Scientist: The target is a response regulator transcription factor from Alphaproteobacteria: MASLSAREREVLEGLLAGGSNKTIARDLDISPRTVEAHRARIMERLGTHSLPELVQIAVAAGLQIKQQSG

The starting nanobody, numbered sequentially, is: QVQLVESGGGSAQPGGSLRLSCAVSGSTAGIVNLGWFRQAPGKQRELVARIIIVGGRTNYADSVKGRFTISRDNGWNTVYLQSNSLKPEDSAVYYCNVISFRGGTVDLVDYWGQGTQVTVSS

A model of the two together, with the target as the first chain:
Amino acid sequence: MASLSAREREVLEGLLAGGSNKTIARDLDISPRTVEAHRARIMERLGTHSLPELVQIAVAAGLQIKQQSG
Amino acid sequence: QVQLVESGGGSAQPGGSLRLSCAVSGSTAGIVNLGWFRQAPGKQRELVARIIIVGGRTNYADSVKGRFTISRDNGWNTVYLQSNSLKPEDSAVYYCNVISFRGGTVDLVDYWGQGTQVTVSS
């Protein structure tokens, strides 16, 4: 299996920046259902089922996490 | 830039044990999880066991649960698969796998070893 697709990468970036499915869907011009499908595939690939754990994984790996705008 | 070298494969009798090792080197800072996959002739490669660096949580295929144990040393330089109660259906090439973020980015990369053969006689 290759790395994440370009769309999956964009969704992951949105999640790490604190975006909701709705805001990510709007920013990427896709449906919220499509965002959720990408999210599920990302989570499966990383071996996690929770957003807090996903963030911990990213931080442990040295990724910079944008603050959530709120 | 992650290098993976498997060892510890070989022949075993039914009910026997083998301990597989995977030496992990190179640029390891981005590693998310490590695991073992296997592929028997004519079958698709399948996950056997995985361990996530954060918290050390493990996951196993149903077919090996209770018989196989994934572990690692304190520095994550070596990942192990203790394979007990071996059956002929466990015969396969076993591959070490690492999933890592590339260069501080959200890109994920798979790294694979060359594989080590496990053969359980009938």
């Amino acid at each position: 299996m290759a790395s994440l697709s370009a769309r999956e990468r964009e969704v992951l970036e949105g999640l790490l920046a604190g975006g909701s499915n709705k805001t990510i869907a709007r920013d990427l011009d896709i449906s919220p259902r499509t965002v959720e499908a990408h999210r599920a595939r990302i989570m499966e690939r990383l071996g996690t089922h929770s957003l807090p754990e996903l963030v911990q994984i990213a931080v442990a790996a040295g990724l910079q996490i944008k603050q959530q705008s709120g | 830039q992650v290098q993976l070298v498997e060892s510890g494969g070989g022949s075993a009798q039914p009910g026997g044990s083998l301990r597989l090792s995977c030496a992990v080197s190179g640029s390891t800072a981005g590693i998310v999880n490590l695991g073992w996959f296997r592929q028997a002739p004519g079958k698709q490669r399948e996950l056997v066991a995985r361990i996530i660096i954060v918290g050390g949580r493990t996951n196993y295929a149903d077919s090996v649960k209770g018989r196989f144990t994934i572990s690692r040393d304190n520095g994550w330089n070596t990942v192990y698969l203790q394979s007990n109660s071996l059956k002929p259906e466990d015969s396969a090439v076993y591959y070490c796998n690492v999933i890592s973020f590339r260069g501080g980015t959200v890109d994920l990369v798979d790294y694979w070893g060359q594989g080590t053969q496990v053969t359980v006689s009938s």

All structures and binding effects here come from computational prediction rather than measurement.

What do p.Val54Tyr in the binder's CDR2 and p.Asp107Asn in CDR3 do?

Colleague: Predicted binding is about unchanged, so neither is kept. Tyr54 retains valine's packing against target Gln56 and Ile57 and also reaches Ala60. Neutral Asn107 still touches target Arg9 but cannot form aspartate's salt bridge. The gain and loss may cancel.

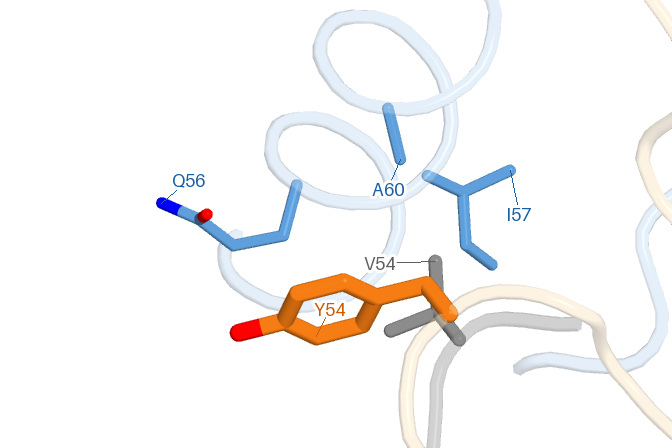
Binder p.Val54Tyr beside target Gln56, Ile57 and Ala60, with the old side chain gray, the new one orange and target residues blue. Here and below, any dashes link polar atoms that lie close in one sampled model; the text goes by what most predictions agree on, which may be fewer bonds.

Scientist: What about p.Val32Tyr in CDR1?

Colleague: It is predicted to bind worse. Val32 sits against target Leu46 and Ile57, while the tyrosine design has no reliable pose. The ring may be too large for that hydrophobic spot. The starting design remains the parent.

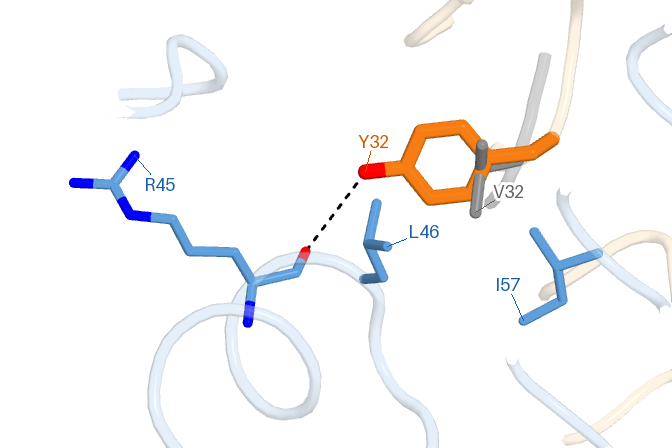
Binder p.Val32Tyr near target Arg45, Leu46 and Ile57.

Scientist: And p.Gly55Asn in CDR2 with p.Thr105Ala in CDR3?

Colleague: The pair is expected to help, and this design becomes the parent. Gly55 has no lasting contact, whereas asparagine's amide hydrogen-bonds to target Glu53. Position 105 only grazes target Leu63 either way. Binder Val54 also gains target Ala60, and binder Arg102 bonds to target Ser3. Asn55 is the plausible contributor, though it isn't isolated.

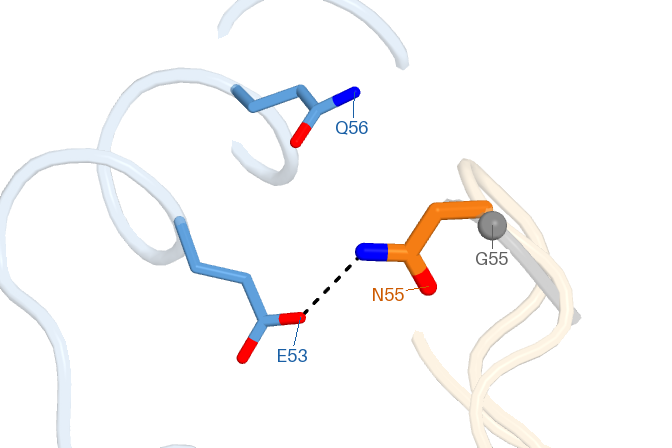
Binder p.Gly55Asn near target Glu53 and Gln56.

Scientist: Suppose we combine p.Gly30Lys in CDR1, p.Asn55Ile and p.Asp110Ser in CDR3?

Colleague: That is expected to hurt, so all are dropped. Ile55 packs against target Glu53 and Ile57 but cannot supply the hydrogen bond. Ser110 trades aspartate's salt bridge with target Arg45 for bonds to the backbone of Met1 and Ala2. Lys30, like glycine, hardly reaches the target. Either lost polar pairing could matter.

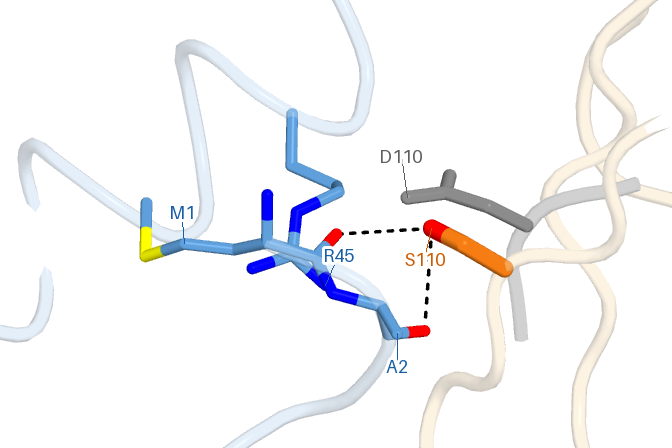
Binder p.Asp110Ser near target Met1, Ala2 and Arg45.

Scientist: How about p.Asn33Tyr in CDR1, with p.Ile99His and p.Val106Ile in CDR3?

Colleague: This design is predicted to bind worse than the parent. Asn33 hydrogen-bonds to the backbone of target Arg45 and Leu46, which tyrosine merely brushes. His99 gains a bond to that Arg45 backbone, and Ile106 stays on target Leu12 and Glu13, exchanging Leu16 for Arg9 and Leu63. Losing the compact asparagine may outweigh those gains.

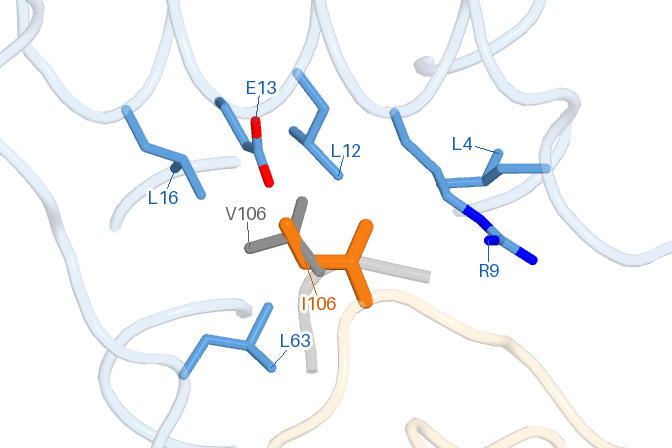
Binder p.Val106Ile near target Arg9, Leu12, Glu13, Leu16 and Leu63.

Scientist: What happens with p.Val32Leu and, in CDR3, p.Phe101Tyr?

Colleague: They are expected to hurt badly, and no dependable pose emerges. In the parent, Val32 meets target Leu46 and Ile57, and Phe101 meets Ala58, Ala61 and Leu63. Extra bulk or a hydroxyl could disturb these nonpolar contacts, but this design can't separate the two.

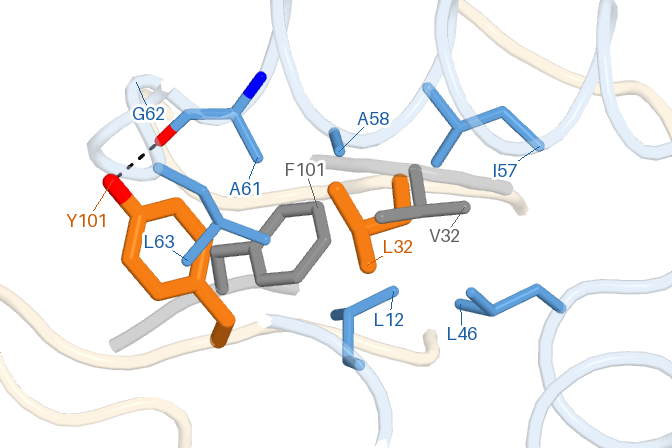
Binder p.Val32Leu and p.Phe101Tyr near target Leu46, Ile57, Ala61 and Leu63.

Scientist: And p.Val32Tyr together with p.Ile52Gln in CDR2 and p.Val106Tyr?

Colleague: The design is predicted to bind far worse, again without a credible pose. Tyr32 is already unfavorable alone. Gln52 makes the side chain against target Gly47 and Ile57 polar, and Tyr106 puts a large ring where valine meets Leu12, Glu13 and Leu16. Their separate effects are unknown.

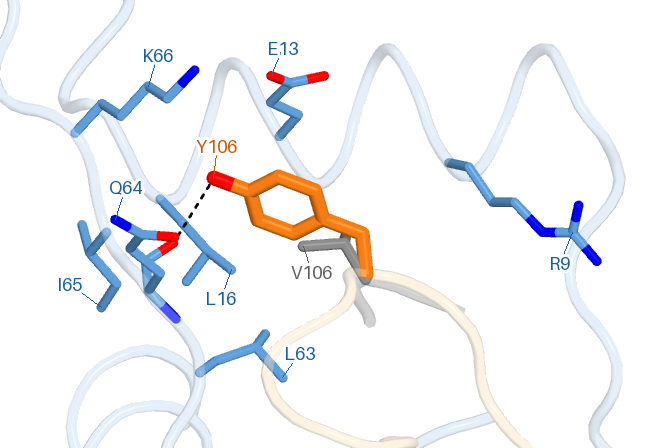
Binder p.Val106Tyr near target Arg9, Glu13, Leu16 and Leu63.

Scientist: What of p.Val54Pro and p.Arg57Gly in CDR2, plus p.Ile99Gly?

Colleague: Together they are expected to hurt. Gly57 gives up arginine's salt bridge with target Glu53, Pro54 keeps target Ile57 and Ala60 but loses Gln56, and Gly99 loses isoleucine's faint touch on Arg45. I suspect the missing charge pair, though the glycines may also loosen the loops.

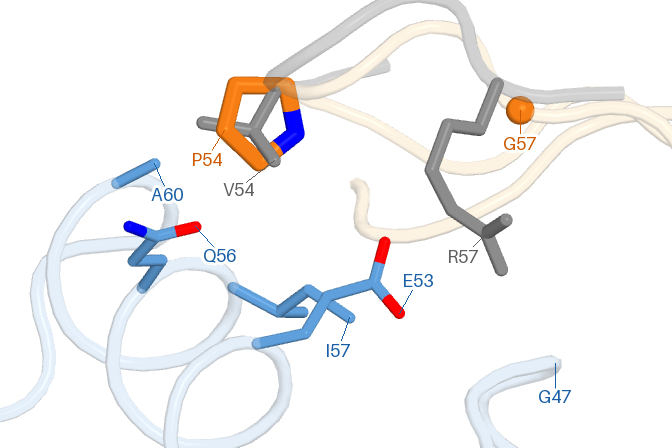
Binder p.Val54Pro and p.Arg57Gly near target Glu53, Gln56, Ile57 and Ala60.

Scientist: What does p.Phe101Tyr do by itself?

Colleague: It is predicted to bind worse. Both rings lie against target Ala58, Ala61 and Leu63, so the contacts don't explain it. Perhaps the hydroxyl sheds water without finding a polar partner.

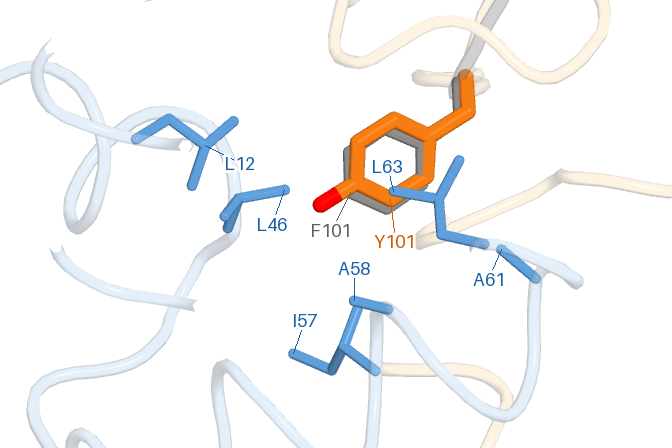
Binder p.Phe101Tyr near target Ala58, Ala61 and Leu63.

Scientist: And p.Ile52His alone?

Colleague: Histidine is expected to hurt. It keeps target Gly47 but loses isoleucine's packing on Ile57. Binder Asn33 and Arg50 also lose bonds to the backbone of target Leu46 and Glu44, respectively, although binder Arg57 gains one to Gly47. A flat, polar ring seems to fit poorly and unsettle its neighbors.

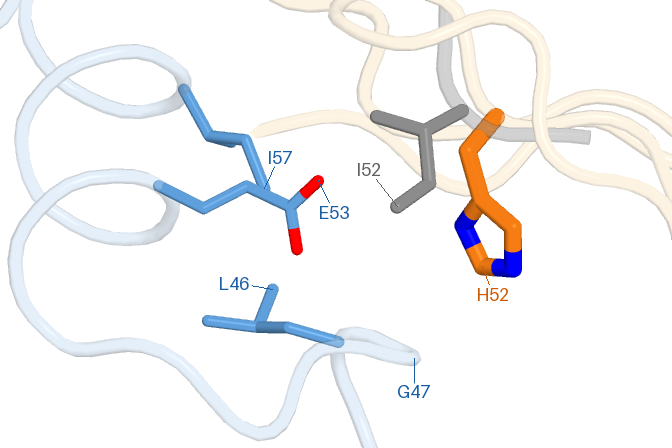
Binder p.Ile52His near target Gly47 and Ile57.

Scientist: How do p.Gly30Asp, p.Ile52Val and p.Asp107Ser fare?

Colleague: That design is predicted to bind worse, and its pose is uncertain. Val52 shortens the side chain reaching target Ile57, Ser107 removes the charge that pairs with target Arg9, and Asp30 adds a charge near target Ala61. Any of them could be responsible.

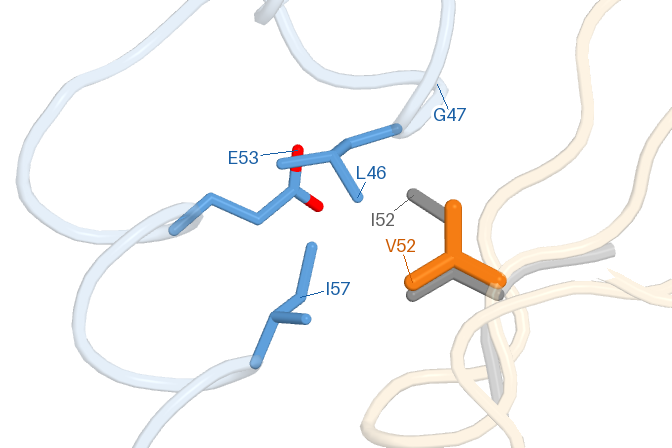
Binder p.Ile52Val near target Gly47 and Ile57.

Scientist: What about p.Ile99Tyr?

Colleague: This one is predicted to bind better and becomes the parent. Isoleucine scarcely reaches target Arg45, while tyrosine packs against both Arg45 and Ser3. An aromatic ring with a polar tip plausibly suits these partners. Binder Phe101 also gains target Leu12 and Leu46. The improvement comes despite some losses, including binder Asp110's salt bridge with Arg45.

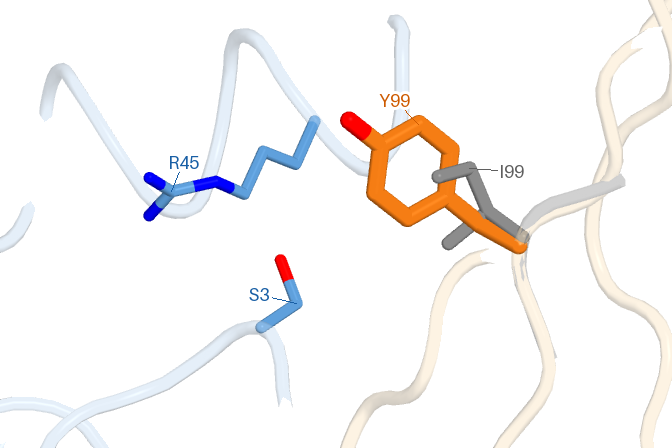
Binder p.Ile99Tyr near target Ser3 and Arg45.

Scientist: And p.Ala105Pro?

Colleague: Proline is expected to hurt greatly, leaving no trustworthy pose. Ala105 only skims target Leu63, so lost packing is an unlikely cause. Proline restricts the backbone and removes its amide hydrogen, which may distort CDR3.

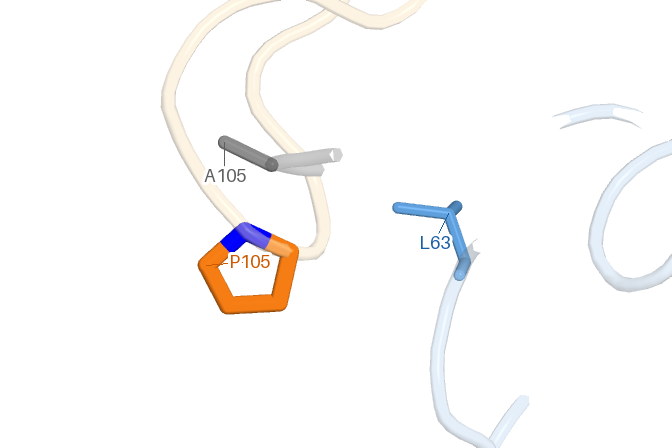
Binder p.Ala105Pro near target Leu63.

Scientist: What if we make p.Asn33Thr, p.Arg57Ser and, in CDR3, p.Val109Ile?

Colleague: The result is predicted to bind much worse, with no settled pose. Thr33 may miss the target backbone that asparagine bonds to. Ser57 lacks arginine's charge for target Glu53 and probably its reach to Gly47. Ile109 is a milder change beside target Met1, but none is isolated here.

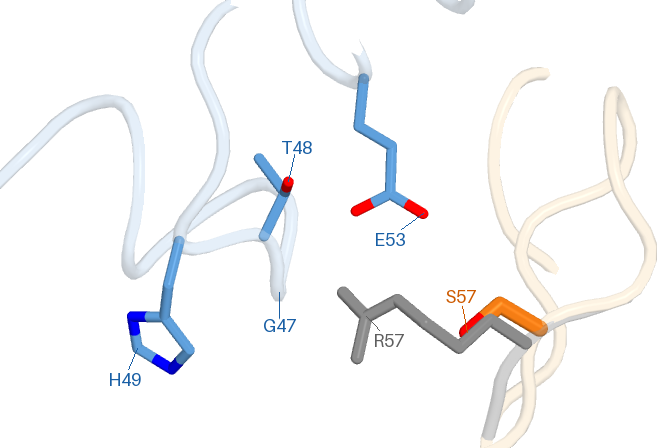
Binder p.Arg57Ser near target Gly47 and Glu53.

Scientist: Then what does p.Val109Ile do alone?

Colleague: It makes little predicted difference, so the parent stays. Isoleucine adds target Ala2 to valine's contact with Met1, but packing on a chain end may be worth little. That points to the mutations at 33 and 57 for the previous loss.

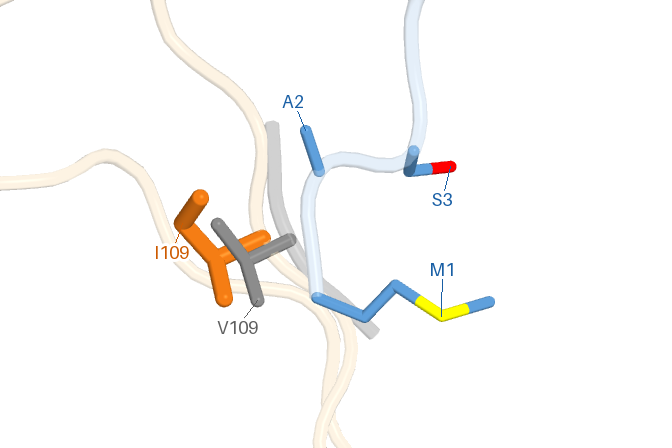
Binder p.Val109Ile near target Met1 and Ala2.

Scientist: How about p.Tyr99Phe with p.Asp107Gly?

Colleague: They are expected to hurt severely, and the complex can't be placed reliably. Phe99 removes the hydroxyl from the ring beside target Ser3 and Arg45. Gly107 removes the salt bridge to target Arg9 and may make CDR3 floppier. Their shares can't be separated.

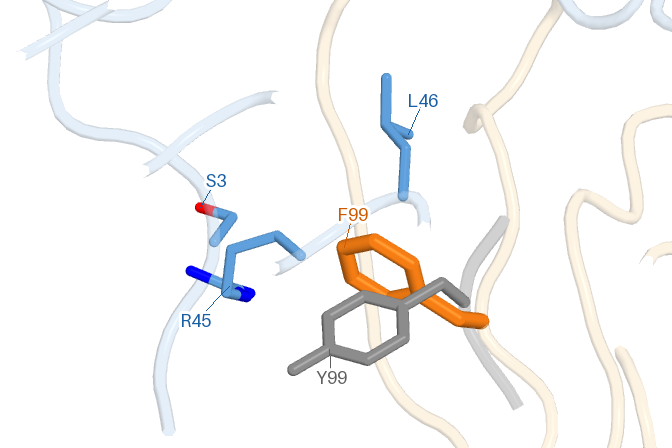
Binder p.Tyr99Phe near target Ser3 and Arg45.

Scientist: And p.Val54Tyr, p.Ala105Thr and p.Val109Ile together?

Colleague: The combination is predicted to bind better, making it the parent. Tyr54 covers target Gln56, Ile57 and Ala60 as valine does, and extends to Glu53. Ile109 again adds target Ala2, while the restored Thr105 only grazes Leu63. Binder Val32 regains target Leu46, though Phe101 loses target Ala61. Since Ile109 is neutral alone, the ring's broader coverage is a likely but unproven cause.

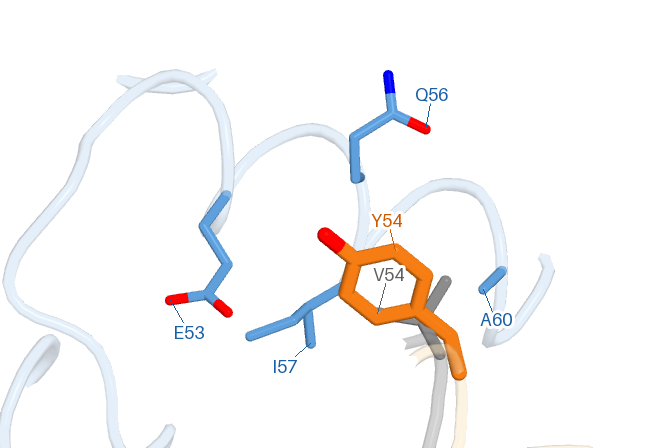
Binder p.Val54Tyr near target Glu53, Gln56, Ile57 and Ala60.

Scientist: What about p.Asn55Gln with p.Gly104Leu in CDR3?

Colleague: This design is predicted to bind far worse. The longer Gln55 loses the hydrogen bond to target Glu53. Leu104 packs on target Gly62, which glycine only brushes, but binder Asn33 loses its bond to target Leu46 and Phe101 leaves target Leu12. The amide's reach, glycine's flexibility or both may matter.

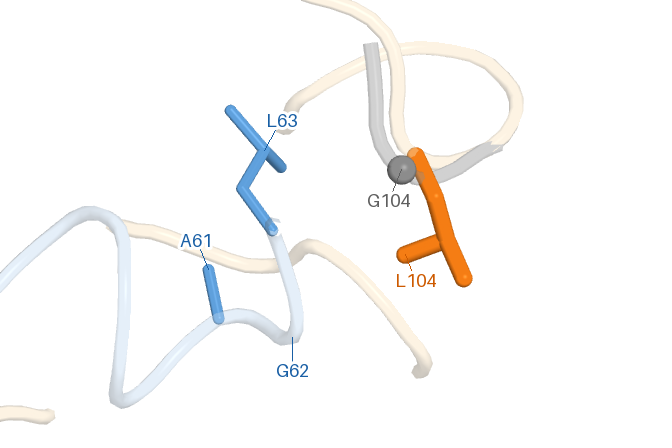
Binder p.Gly104Leu near target Ala61, Gly62 and Leu63.

Scientist: And p.Arg57Tyr with p.Gly104Ile?

Colleague: A large loss is predicted, with no convincing pose. Tyrosine cannot replace arginine's salt bridge to target Glu53, and the bond to Gly47 may go too. Branched Ile104 may strain the loop beside target Gly62, Leu63 and Gln64. Both are dropped.

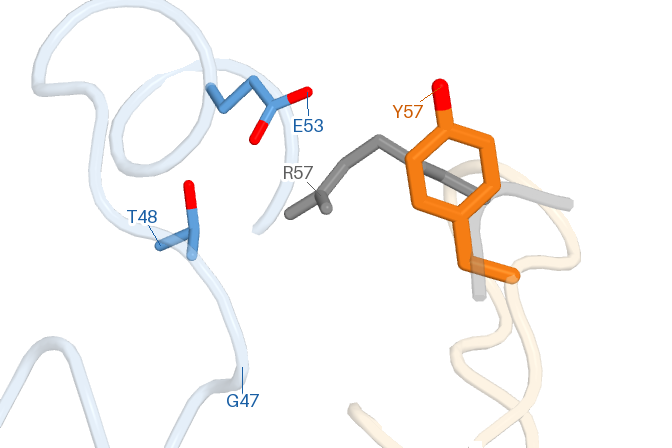
Binder p.Arg57Tyr near target Gly47 and Glu53.

Scientist: Which design is best overall?

Colleague: The one carrying p.Val54Tyr, p.Gly55Asn, p.Ile99Tyr and p.Val109Ile. It is predicted to bind far better than the start, with moderate confidence in its interface.

Its sequence is: QVQLVESGGGSAQPGGSLRLSCAVSGSTAGIVNLGWFRQAPGKQRELVARIIIYNGRTNYADSVKGRFTISRDNGWNTVYLQSNSLKPEDSAVYYCNVYSFRGGTVDLIDYWGQGTQVTVSS

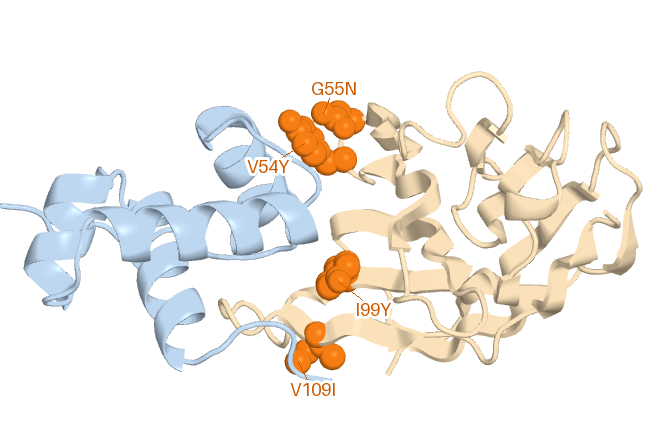
The final complex, with the target pale blue, the binder pale orange and side chains that differ from the start as orange spheres.

Scientist: So what does this target want from a binder?

Colleague: The predictions favor well-fitted nonpolar side chains: binder Val32 and Ile52 against target Ile57, Phe101 against Leu12, Leu46 and Leu63, and Val106 against Leu12. Binder Leu108, never mutated, covers target Leu4 and Leu46. Tyrosine suits position 99, beside target Ser3 and Arg45, and probably 54, along the helix from target Glu53 to Ala60.

They also favor precise polar partners, although that evidence comes from combined mutations: binder Asn33 for the backbone of target Arg45 and Leu46, Asn55 and Arg57 for target Glu53, and Asp107 for target Arg9.

They argue against enlarging Val32, adding polarity at 52 or 101, putting proline at 105 and, less certainly, adding bulk at 104.